# Tuning a minibinder against a Paenibacillus PilZ domain-containing protein

Target sequence: MERKLNKVRRNVVRIRIWGGVKADVAISEINGMAVDTKSASVLIQDISPEGMQFLTYLRFPVSQDYRIRINLSFGEWQFSLAGHVNWRRLDENQYLHGCEFTPDPGIRRALSAALKEKLRLMIPEQQRIYELYRRVLDASQETAASVIDKRQ

Starting minibinder, 92 residues: MEIKKEIKGDFLIVKVKLDDDEKPQDFQEIFSVDIDGKKIQLVLWIEADEKGKPINVDLSKSKSGNYKFKAKDYKFDPKKREYTLIFEIEKE

The two are predicted to dock like this:
């Protein structure tokens, strides 16, 4: 259904990470009390200004009673985000976790800008590859193909 | 996941039973204990092999706690799908 063809949705930029972006995730707070835990290196599957999905062999609990701290680098951008794990499912031999970020307008704006910058860098290269492919086949010009997946 | 915890003298005994859909591999879990009238928030981190045998067990605490927890013994019963963990409680 939603995984097949992207139909159309919404006003928020979401990017699927094809080459894999790593983040460090640690449980940082339980019931309002700070805790100092080890971080785990996880793989970001997709990300938006409001949240992310991350993949890891380490199962995290699903609960609103604790917060995670997420440290990630995105080109020249570095983010330290807080969030809650809202859901989890088994994905082969790993666990895919859905996380909603704690609202912070400044971080949200910065993350939105970083995501848009990454999209701009990707789109020109994808456009160029698409145009070269088209010239080999029929030499007509069409709307650029996009790797960016539009989904919830 | 079901967590049972008990304090006997200077030891914290934790039993963790996995649900049917939970793999006996690496996981974190949160819980709390009461020691000397103080509620201490804890994070359990278990590293295990594919059969569930624990390789490493770590227990982190909230910053307001005056206690240190040192793993003394840990094992996994695959038939019960249950970890039994023993930590020594040290007052800082």
């Amino acid at each position: 259904m939603e995984r097949k063809l992207n139909k159309v949705r919404r006003n928020v930029v979401r990017i699927r990470i094809w080459g894999g972006v790593k983040a460090d995730v640690a449980i940082s707070e339980i019931n309002g009390m700070a805790v100092d835990t080890k971080s785990a290196s996880v793989l970001i599957q997709d990300i938006s200004p409001e949240g992310m999905q991350f993949l890891t062999y380490l199962r995290f609990p699903v609960s609103q009673d604790y917060r995670i701290r997420i440290n990630l680098s995105f080109g020249e951008w570095q983010f330290s985000l807080a969030g809650h794990v809202n859901w989890r499912r088994l994905d082969e031999n790993q666990y895919l976790h859905g996380c909603e970020f704690t609202p912070d307008p400044g971080i949200r704006r910065a993350l939105s800008a970083a995501l848009k910058e990454k999209l701009r860098l990707m789109i020109p290269e994808q456009q160029r590859i698409y145009e070269l492919y088209r010239r080999v086949l029929d030499a007509s010009q069409e709307t650029a193909a996009s790797v960016i997946d539009k989904r919830q | 996941m079901e967590i049972k915890k008990e304090i006997k003298g200077d030891f914290l005994i934790v039993k963790v039973k996995l649900d049917d859909d939970e793999k006996p591999q690496d996981f974190q879990e949160i819980f709390s204990v009461d020691i000397d009238g103080k509620k201490i928030q804890l994070v359990l981190w278990i590293e295990a092999d594919e059969k569930g045998k624990p390789i490493n067990v770590d227990l982190s605490k909230s910053k307001s706690g005056n206690y240190k927890f040192k793993a003394k013994d840990y094992k996994f019963d695959p038939k019960k799908r249950e970890y039994t963990l023993i930590f020594e409680i040290e007052k800082e």

The site on this PilZ domain-containing protein combined hydrophobic strand residues, including I27, I30 and Y66, with loops around M33 to S39 and L58 to P61. Binder D26 and Q28 formed backbone hydrogen bonds with target R59, and binder K63 formed another with target A34.

All structures and outcomes here were computed, and none was measured. Each mutant was compared with the parent, meaning the best design at that point.

## The binder's loop at position 63

K63I left predicted affinity about the same. Binder I63 kept the backbone bond to target A34 and added contacts with V35 and D36, but the broader packing brought no clear benefit, and the parent stayed.

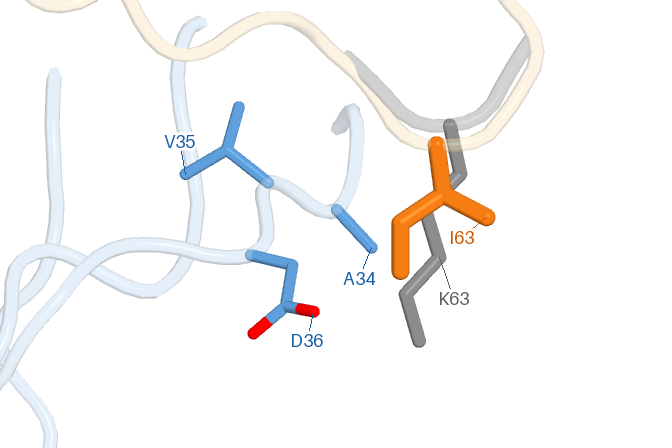
K63I beside target A34, V35 and D36, with the old side chain gray, the new one orange and target residues blue. Only one of the repeated predictions is pictured each time, with dashes for its possible hydrogen bonds; a bond that most other predictions lack is treated as absent in the text.

K63L also made no appreciable difference to predicted binding. Like lysine, leucine touched target A34 and bonded to its backbone. A contact made through the main chain may explain why this position tolerated different side chains.

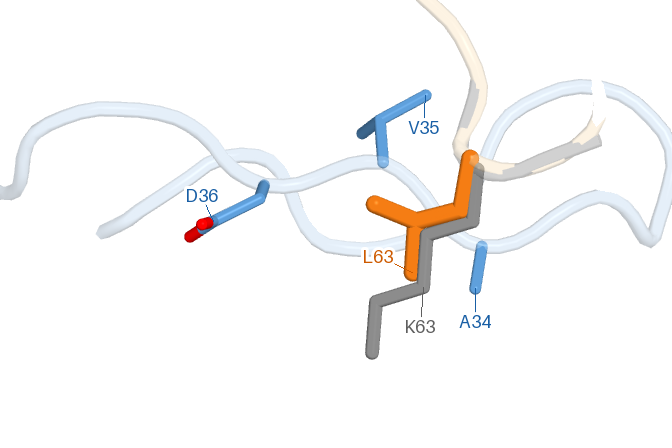
K63L with target A34, V35 and D36.

## The rim near target K38 and N93

D58G was predicted to weaken binding greatly. Binder D58 had only grazed target K38, yet with glycine there, binder W45 lost its packing against target K38 and S39, and binder Q41 lost target M33. Glycine suits strands poorly, so it may have loosened the sheet presenting those side chains.

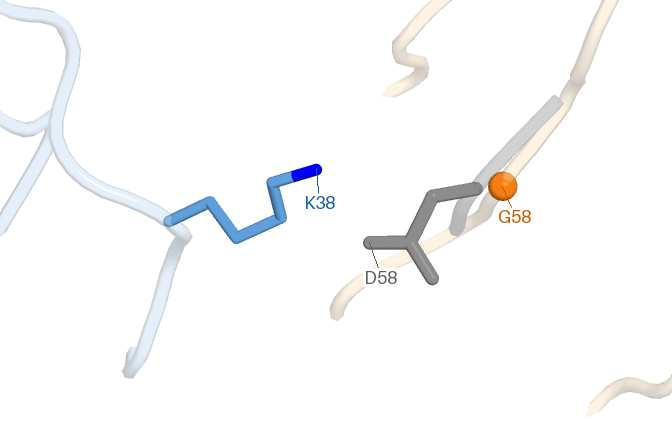
D58G beside target K38.

Q25G gave a predicted gain and became the parent. Binder Q25, in a loop, had just brushed target N93, and glycine made no lasting contact. Salt bridges from binder E22 to target R88 and binder E47 to target K38 disappeared, as did a hydrogen bond from binder K23 to target Y95. The contacts did not explain the gain, though glycine may have allowed a more comfortable loop shape.

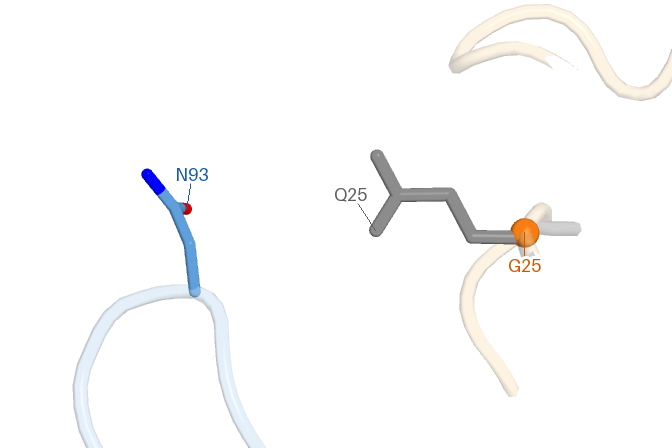
Q25G beside target N93.

## Along the target's N31 to S39 loop

With Q41F/K63I, predicted affinity decreased. Binder F41 still lay against target I30 and M33 but could not reproduce the glutamine's hydrogen bond to N31. Binder I63 engaged target A34 and V35, while binder S62 lost target M33. Since K63I had been neutral earlier, the loss of the polar Q41 was the likelier cause.

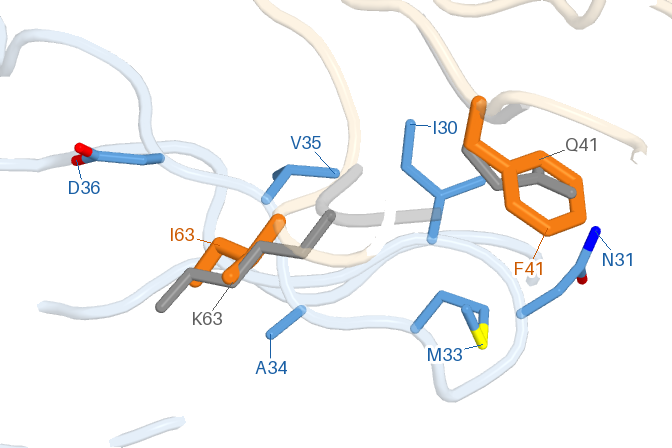
Q41F/K63I with target I30, N31, M33, A34, V35 and D36.

The W45R mutant was roughly level with the parent in predicted affinity and was not kept. The tryptophan had covered target K38, S39, A40 and L58, whereas arginine hydrogen-bonded to the K38 backbone. In this background, the polar contact may have offset the lost packing.

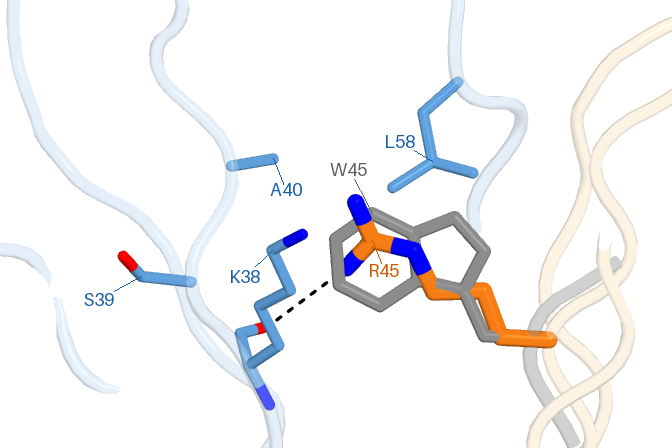
W45R with target K38, S39, A40 and L58.

K63I, now alone on the Q25G parent, again left predicted binding essentially unchanged. Binder K63 hardly reached target A34 in this parent. Isoleucine restored the backbone bond and lay against A34, V35 and D36, but that was not enough to displace the parent.

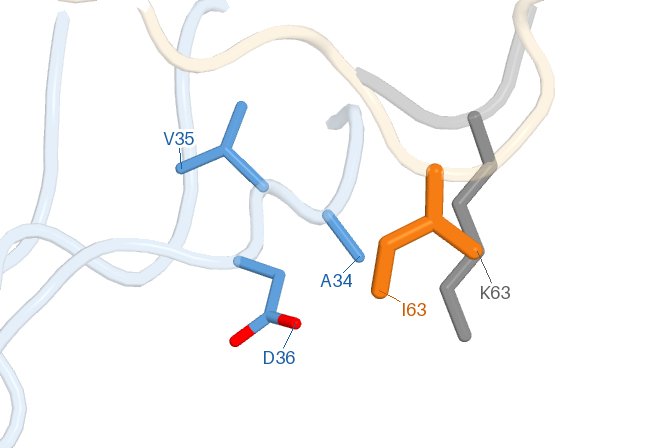
K63I next to target A34, V35 and D36.

## Binder strand 3 and the target's hydrophobic patch

K23E/I30V produced a predicted loss. Binder V30 retained target I30 and Y66 and added I27. Binder E23 stayed against target L90, trading a hydrogen bond to N93 for a backbone bond to R59. Either the charge reversal or the smaller hydrophobic side chain could have been responsible.

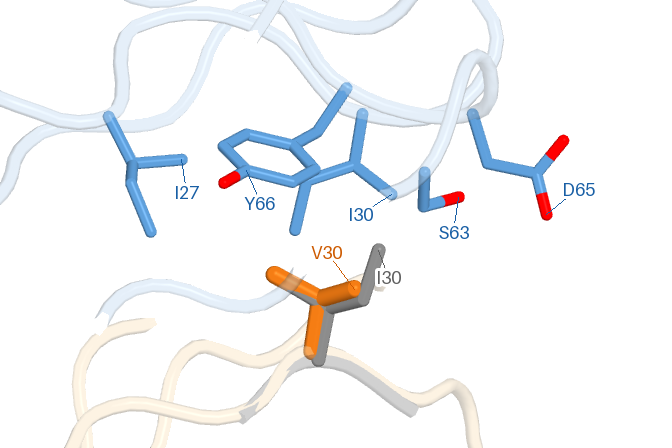
Binder I30V with target I27, I30, S63, D65 and Y66.

Q28L/K63I was predicted to strengthen binding, and both replacements were carried forward. Binder L28 preserved the backbone bond to target R59 and the contacts with I27 and L58, and also reached F60. Binder I63 again covered target A34 to D36. K63I alone had been neutral on this parent, which pointed to leucine better matching the nonpolar patch, possibly with help from I63.

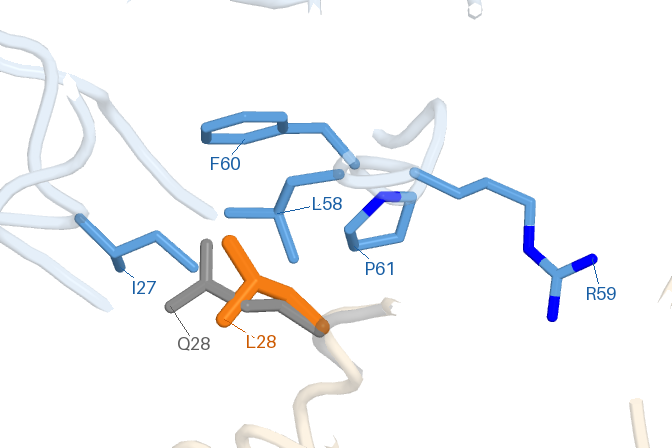
Q28L with target I27, L58, R59, F60 and P61.

## Binder positions 61, 62 and 28

Predicted affinity was lower for K61E. Binder K61 had made only glancing contact with target V35 and D36, but in the mutant, binder Q41 lost target M33 and binder S60 lost target T37. A negative charge near target D36 may have discouraged that loop from settling against the binder.

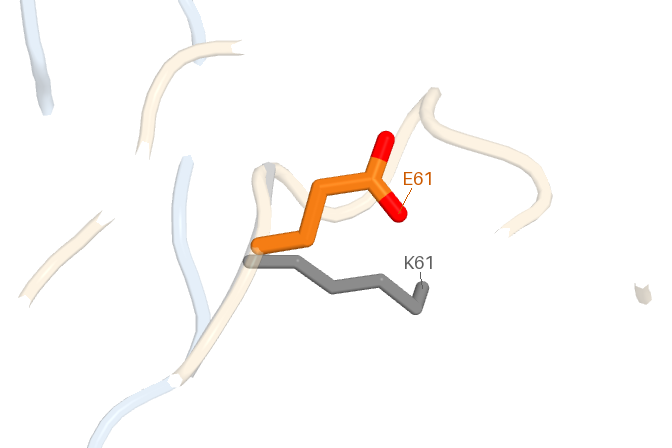
K61E, with no target residue near enough to be drawn.

K61P brought a large predicted loss. Proline made no stable target contact, binder Q41 lost target N31 and M33, and binder V43 lost target I27. New contacts elsewhere, including binder L28 with target P61, did not compensate. Proline lacks an amide hydrogen and restricts the backbone, so it probably distorted strand 5.

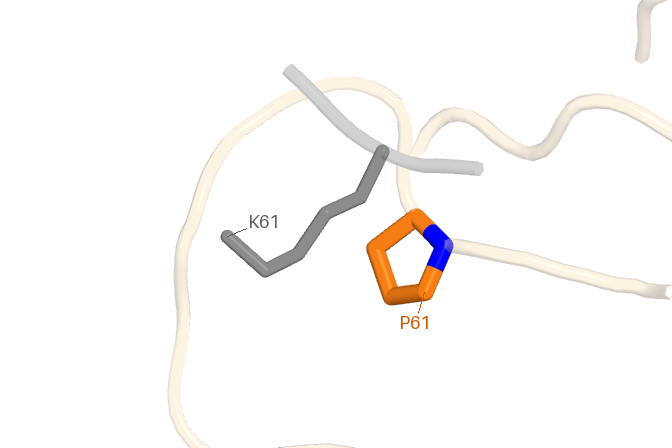
K61P, with no target residue within drawing range.

For L28I/S62V, predicted affinity fell sharply, even though both side chains gained partners. Binder I28 added target P61, and binder V62 touched target I30 and V35 as well as M33. Meanwhile, binder Q41 and S60 lost target M33 and T37, respectively. Valine may have crowded its neighbours, or isoleucine's branching may have fitted poorly, but neither replacement was tested alone.

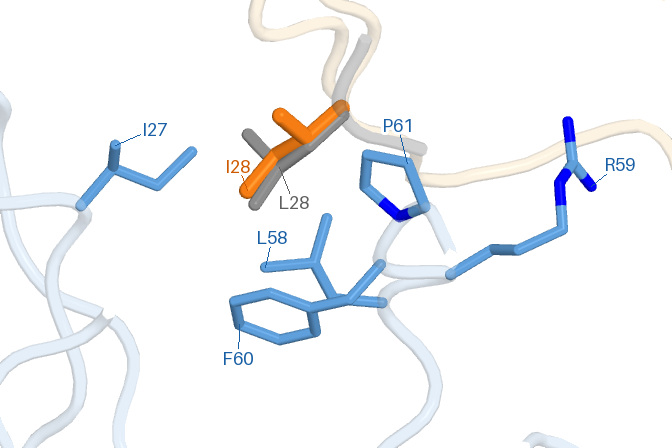
L28I with target I27, L58, R59, F60 and P61.

## Around target L58 and R59

K23E/W45R was predicted to weaken binding. Binder E23 gained a backbone bond to target R59 but lost L90. Binder R45 bonded to the target S39 backbone, giving up the tryptophan's broad footprint. Both replacements exchanged packing for a polar contact, and this mutant could not separate their effects.

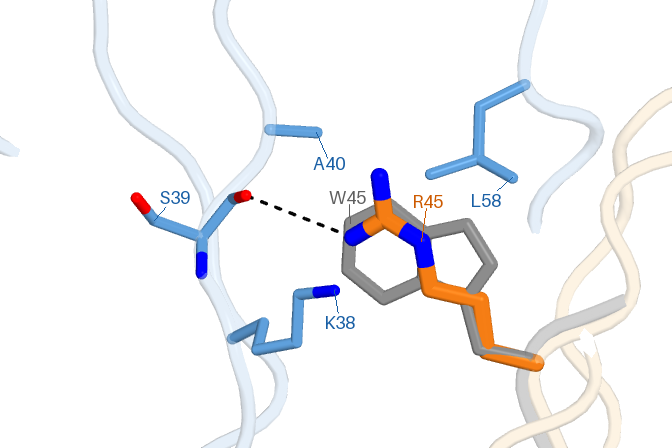
W45R beside target K38, S39, A40 and L58.

D26F/K61E had far lower predicted affinity than the parent. Binder F26 kept the aspartate's contacts with target L58 and R59 but found no new partner. The contacts lost with K61E alone were lost again. The steeper decline suggested an added cost from phenylalanine, perhaps because aspartate better suited the loop.

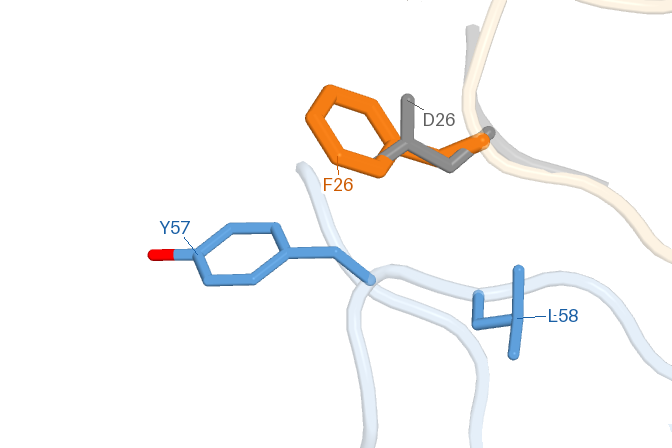
D26F with target Y57 and L58.

W45R alone, on the parent carrying L28 and I63, decreased predicted affinity. A hydrogen bond to the target S39 backbone replaced packing across K38, S39, A40 and L58. The same replacement had been neutral earlier, when it bonded to K38, so its cost apparently depended on the surrounding interface.

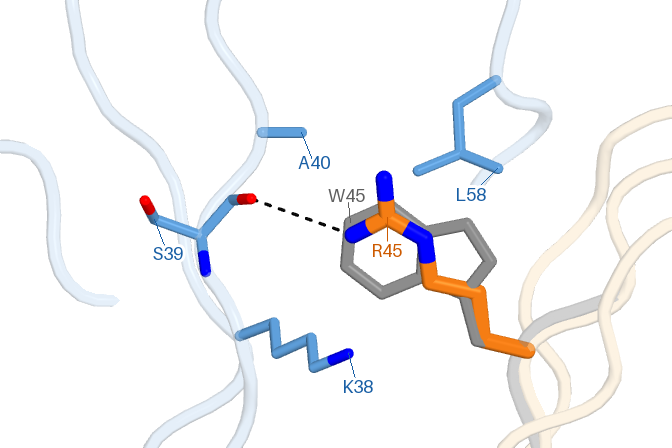
W45R shown with target K38, S39, A40 and L58.

## The whole interface

The best design was Q25G/Q28L/K63I, with a confidently modelled interface and much higher predicted affinity than the start.

Final sequence: MEIKKEIKGDFLIVKVKLDDDEKPGDFLEIFSVDIDGKKIQLVLWIEADEKGKPINVDLSKSISGNYKFKAKDYKFDPKKREYTLIFEIEKE

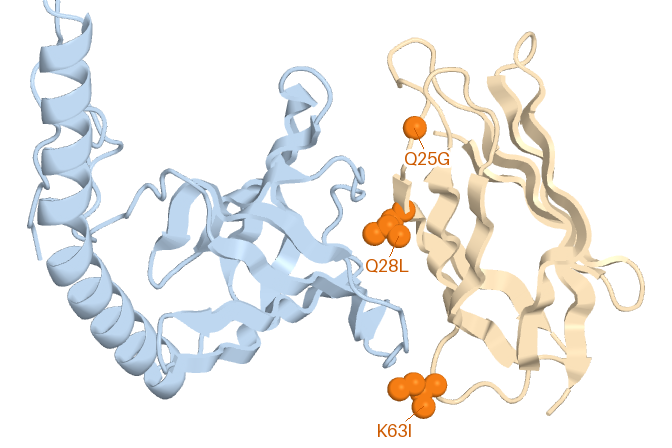
The final complex, with the target pale blue, the binder pale orange and side chains that differ from the start as orange spheres.

The predictions favored a binder that paired its backbone with target R59 through positions 26 and 28 and covered the adjacent hydrophobic surface. On the binder, that meant leucine at 28, aliphatic I30 and V43, and a broad tryptophan at 45. They also favored polar Q41 facing target N31 and glycine in the loop at 25. Position 63 accepted lysine, leucine or isoleucine, with isoleucine covering the most of the target loop.

The predictions argued against glycine at binder 58 and proline or glutamate at 61, all in strand 5 and costly despite little direct contact. Less certainly, because these were changed only in pairs, they favored retaining binder K23, D26 and the small S62. Extra contacts alone were a poor guide, and several predicted losses coincided with binder Q41 slipping away from target M33.